# Redesigning a minibinder for a MarR-type protein

The target is a Paenibacillus protein containing a MarR-type helix-turn-helix domain. The site considered here spans several helices and neighbouring loops, mixing basic, polar and hydrophobic residues.

Target sequence: MEETKEDTSELMKELDDRFRQVRRLINLEWNRDNIHGLGITHGRILMMLAEEGPQKASAMAEAMKITSGAVTGLADRLVELGFISRERGEADRRVVLLEITEEGRKLISNLEEIKHSIMKRLFSGMSEQEMRNMLRYCNIMIDNFEREA

Starting binder, 92 residues: QLERLLRAFRNYADNALSFFEGVVRRAENGDETITDFDEELFEDEYEDFEDFFEDLERQLDGEDAERLRRLYRQQRRELSRQRRLFYRLRNR

All structures and binding effects here are computed, and none has been tested experimentally. Each design mutates the baseline, meaning the best binder so far. The first baseline has no reliably modelled pose.

## Design 1

Q: Is R4Q/N11F/F19R/F52N predicted to bind more strongly, more weakly or about the same?

A: More weakly. Three mutations lie in binder helix 1, and F52N in helix 2. Neither version docks reliably, so contacts cannot explain the loss.

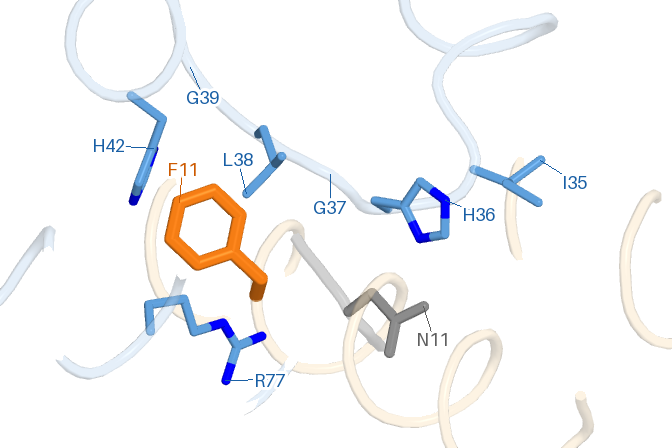
N11F near target I35, H36 and R77, with the old side chain gray, the new one orange and target residues blue. In every panel, a dashed line is a polar contact in that particular model; a bond that most other predictions lack is treated as absent in the text.

## Design 2

Q: Does A8V/R26K/E32R/D51T enhance predicted binding?

A: No, it reduces it. The mutations span the binder's first two helices and connecting loop. With the pose still uncertain, none can be singled out.

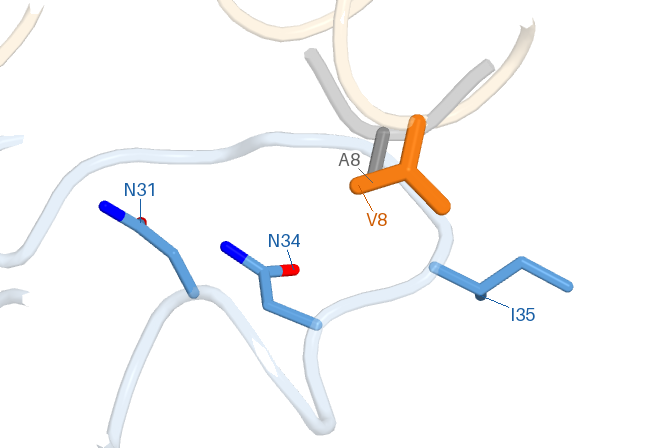
A8V near target N31, N34 and I35.

## Design 3

Q: Does D55N show higher predicted affinity than the baseline?

A: No, it is comparable. A pose emerges in which the neutral amide on binder helix 2 grazes target R24, but the starting sequence remains the baseline.

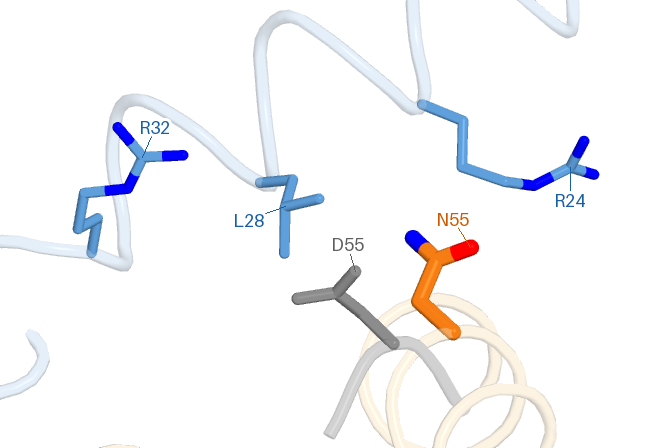
D55N near target R24, L28 and R32.

## Design 4

Q: Does F19M move predicted binding up, down or not at all?

A: Up. The model now settles on a pose, with the methionine on binder helix 1 resting against target A70 and L74. A flexible hydrophobic chain probably fits this patch better than a rigid ring. F19M enters the baseline.

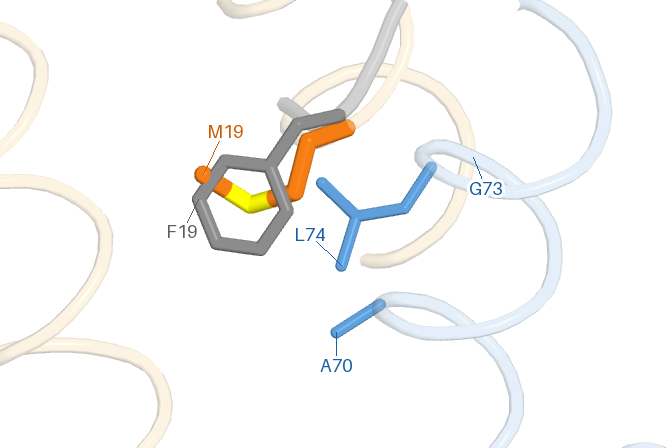
F19M near target A70, G73 and L74.

## Design 5

Q: Where does F52L belong in the predictions: stronger binder, weaker binder or no change?

A: Weaker binder. Binder F52, on helix 2, lies against target N31, and with leucine the pose becomes uncertain. The ring's broader surface may matter in this particular background, so it stays.

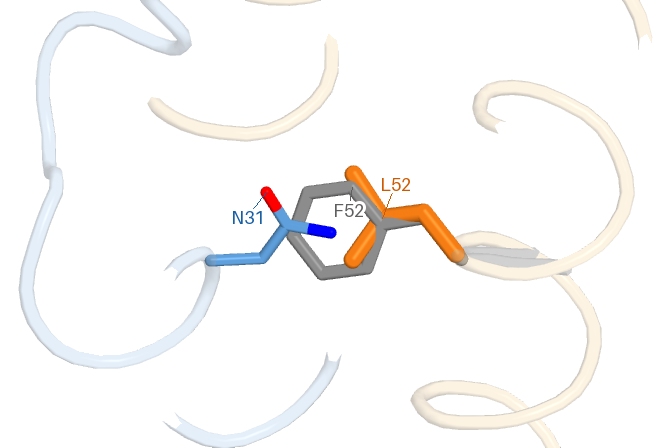
F52L overlaid on the baseline's pose, near target N31.

## Design 6

Q: Is D51K/R58K expected to enhance binding?

A: No, it reduces it sharply, and reliable docking is lost. On baseline helix 2, D51 brushes target R23, while R58 sits near the similarly charged target R24. R58K keeps that positive charge and D51K adds another. Repulsion is plausible, though neither mutation is tested alone.

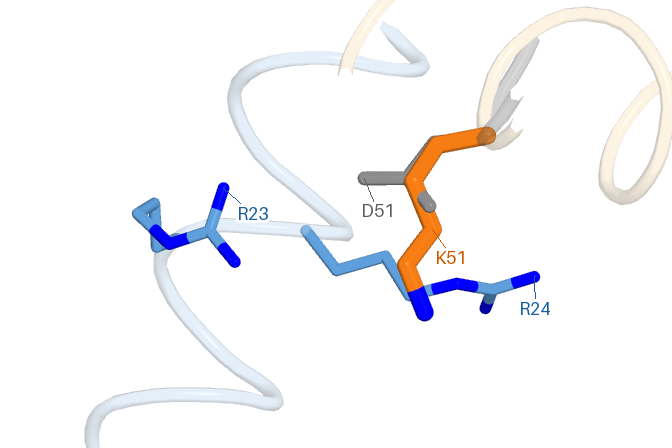
D51K overlaid on the baseline's pose, near target R23 and R24.

## Design 7

Q: Does R26A/F37G improve on the baseline's modelled affinity?

A: Yes, and both mutations are kept. On binder helix 1, R26 lies against target S68 and G69, whereas alanine only grazes G69. On helix 2, F37 presses on target K65, whereas glycine just reaches K65 and I66. Less bulk may ease the fit, but the two effects cannot be separated.

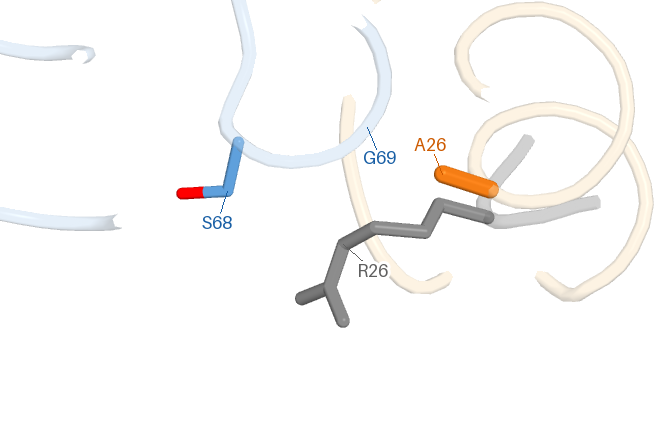
R26A near target S68 and G69.

## Design 8

Q: Up, down or flat: how does R4Y/D55S affect computed binding?

A: Flat, so neither is adopted. On binder helix 1, tyrosine trades arginine's faint contacts with target R32 and D33 for packing against I35. On helix 2, serine keeps aspartate's light touch on target L28 but loses R24. These small shifts may offset each other.

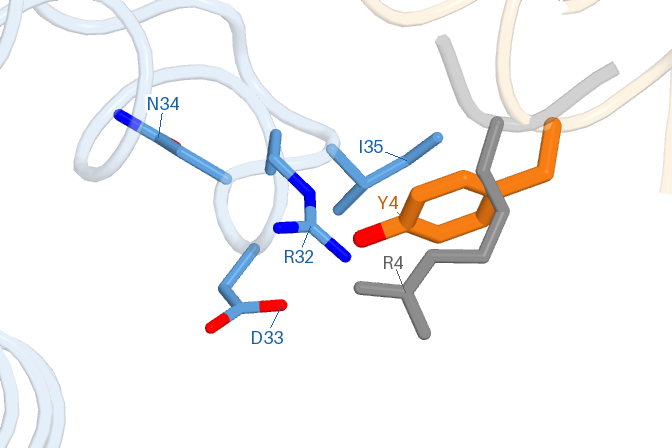
R4Y near target R32, D33, N34 and I35.

## Design 9

Q: Is N11M/G22H/E47R/D51W a predicted stronger binder, a weaker one or unchanged?

A: Unchanged, and the baseline stands. On binder helix 1, M11 keeps contact with target H36 and reaches L81, but gives up asparagine's hydrogen bond to the I35 backbone. H22 goes beyond glycine's slight contacts, packing against target G69, T72 and G73 and hydrogen-bonding to D76.

On helix 2, R47 replaces an acid with a positive charge near target R23. W51 swaps a salt bridge to R23 for packing against target R23, R24 and N27. Binder R7 and N15 also lose their packing on target I35 and H42, respectively. Gains and losses appear to cancel.

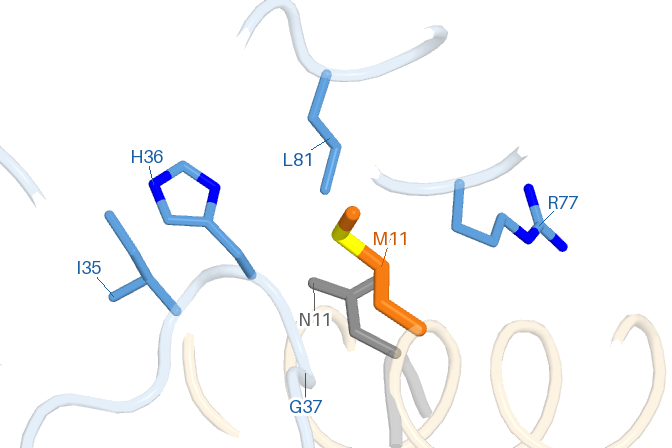
N11M near target I35, H36 and L81.

## Design 10

Q: Does R7L/D48N strengthen modelled binding?

A: Yes, and both join the baseline. Like the arginine it replaces on binder helix 1, leucine rests on target I35, perhaps a better match for that hydrophobic partner. On helix 2, asparagine grazes target N27, as aspartate does, and also N31. Such modest contact changes do not reveal which mutation helps.

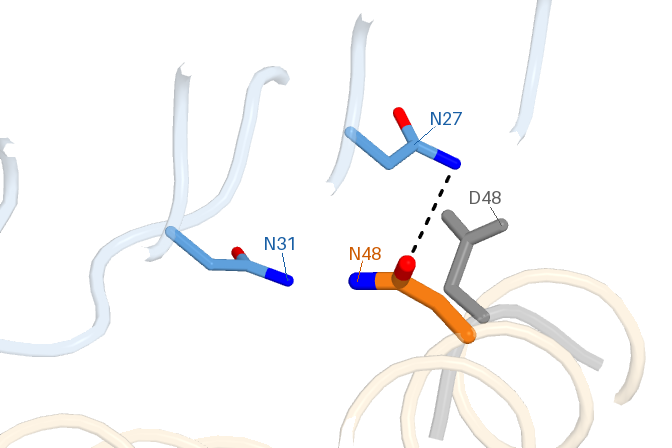
D48N near target N27 and N31.

## Design 11

Q: Does N15S/E50N/F52L/E63D raise predicted affinity above the baseline?

A: No, it lowers it. On binder helix 1, serine keeps asparagine's links to target G37 and R77 but loses the hydrogen bond to the H36 backbone and the packing on H42. Binder L52 still meets target N31, while binder positions 50 and 63 make no lasting contact before or after.

Elsewhere, binder D44 gains a salt bridge to target R23, but binder S18 and M19 lose packing on target R77 and A70, respectively. The shorter side chain at 15 is a likely, unproven cause.

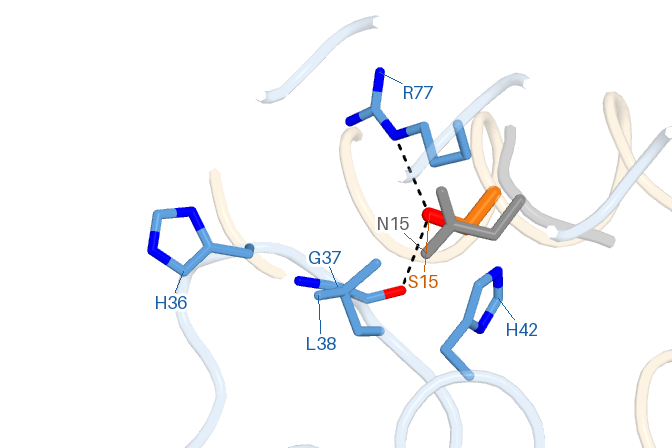
N15S near target H36, G37, H42 and R77.

## Design 12

Q: Does R25K send expected binding up or down, or leave it flat?

A: Flat. Neither side chain at this binder helix 1 position engages the target steadily, and the charge is conserved. Arginine stays.

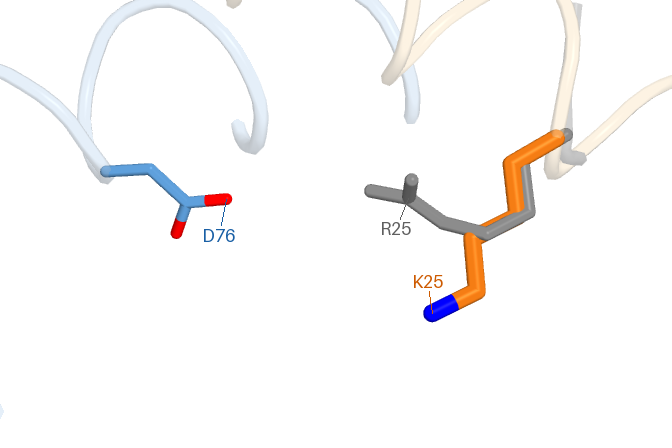
R25K near target D76.

## Design 13

Q: Which prediction fits E32F/L41M/F52K/D55E: stronger, weaker or no change?

A: Much weaker, with no dependable pose. In the baseline, binder loop residue E32 packs against target T67 and S68, hydrogen-bonding to S68 and to the backbone of S68 and G69. Phenylalanine's ring cannot make those bonds. Binder L41, F52 and D55, on helix 2, normally rest on target T41, N31 and L28, respectively, so blame may be shared.

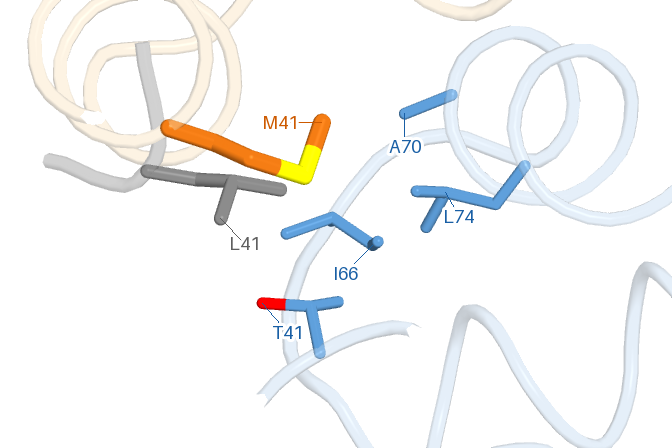
L41M near target T41, I66, A70 and L74.

## Design 14

Q: Is binding predicted to improve with D38N?

A: No, it weakens. On binder helix 2, aspartate packs against target I66 and T67 and hydrogen-bonds to both the side chain and backbone of T67. Asparagine loses the backbone bond and the I66 contact, and binder L5 slips off target R32. The carboxylate, with both oxygens able to accept hydrogen bonds, probably suits this loop better. D38 stays.

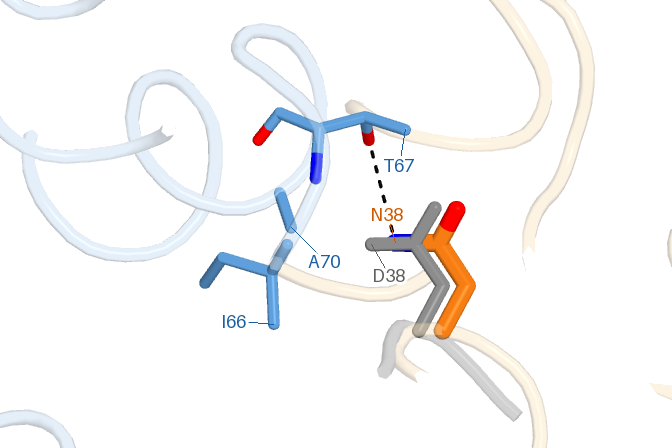
D38N near target I66, T67 and A70.

## Design 15

Q: Does L7I show enhanced computed affinity over the baseline?

A: No, it is comparable. Either hydrophobic isomer on binder helix 1 rests against target I35, suggesting that branching matters little here. Binder R58 also comes near the like charge of target R24. Leucine is retained.

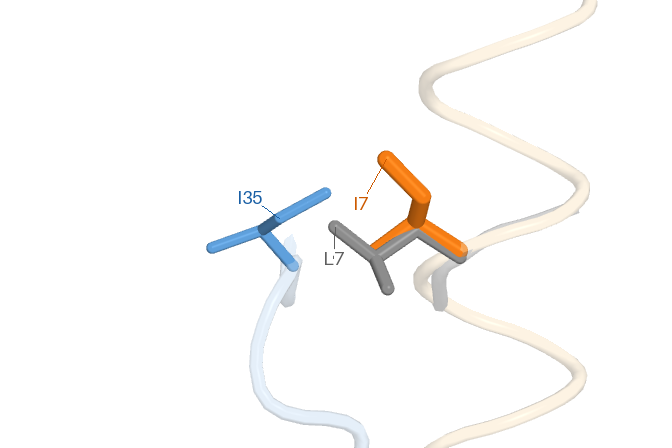
L7I near target I35.

## Design 16

Q: Up, down or flat: what is predicted for A8N/I34P/F52L/L56H?

A: Up, and all four are kept. On binder helix 1, N8 exchanges alanine's packing on target I35 for hydrogen bonds to the backbone of target N31 and N34. In the binder's loop, proline skims target T67 just as isoleucine does. On helix 2, L52 maintains contact with target N31, and H56 brushes target R32, where leucine has no steady partner.

Binder Y12, D44 and E47 gain contacts with target N31, R23 and R24, respectively, while binder R4 and L5 lose their packing on target I35 and R32. The new hydrogen bonds may help, but no mutation earns sole credit. F52L, unfavorable alone earlier, is evidently tolerated here.

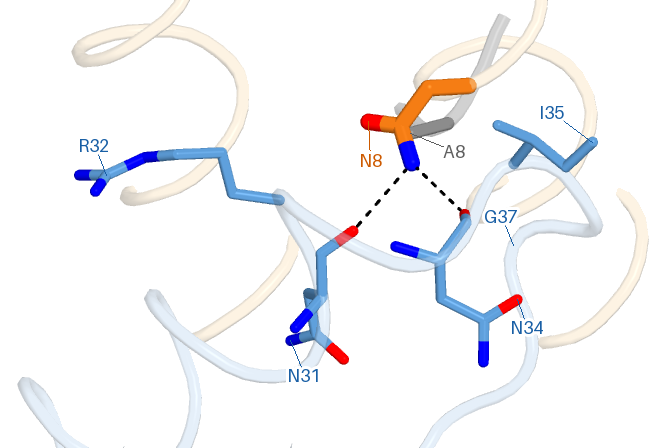
A8N near target N31, N34 and I35.

## What the predictions favor

Design 16 is the overall best, with a confidently modelled interface and far better predicted binding than the start. It carries R7L, A8N, F19M, R26A, I34P, F37G, D48N, F52L and L56H.

Final binder: QLERLLLNFRNYADNALSMFEGVVRAAENGDETPTDGDEELFEDEYENFEDLFEDHERQLDGEDAERLRRLYRQQRRELSRQRRLFYRLRNR

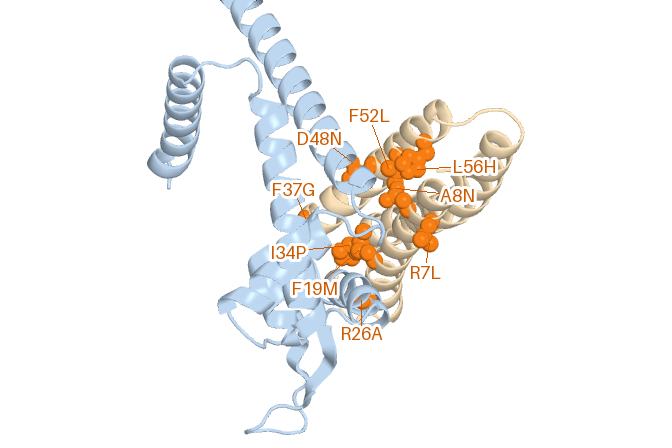
The final complex, with the target pale blue, the binder pale orange and side chains that differ from the start as orange spheres.

Along binder helix 1, the predictions favor asparagines at 8, 11 and 15, hydrogen-bonding to the target backbone between N31 and G37. Binder Y12 packs beside them, and binder N15 and S18 engage target R77. Methionine at 19, the only gain traced to a single mutation, covers target A70 and L74, with binder V23 alongside. Leucine or isoleucine suits position 7.

The target's I66–G69 stretch favors carboxylates at binder positions 32 and 38, and possibly small residues at 26 and 37. Along binder helix 2, acidic D44, E47, D51 and D55 pair with target R23, R24 and R32, although neutral residues are tolerated at 55. Binder N48 hydrogen-bonds to target N27, and hydrophobic binder residues 41 and 52 rest on target T41 and N31.

The predictions argue most directly against neutralizing binder D38. Grouped mutations also suggest caution about shortening binder N15, replacing binder E32 or adding positive charge opposite the target's arginines.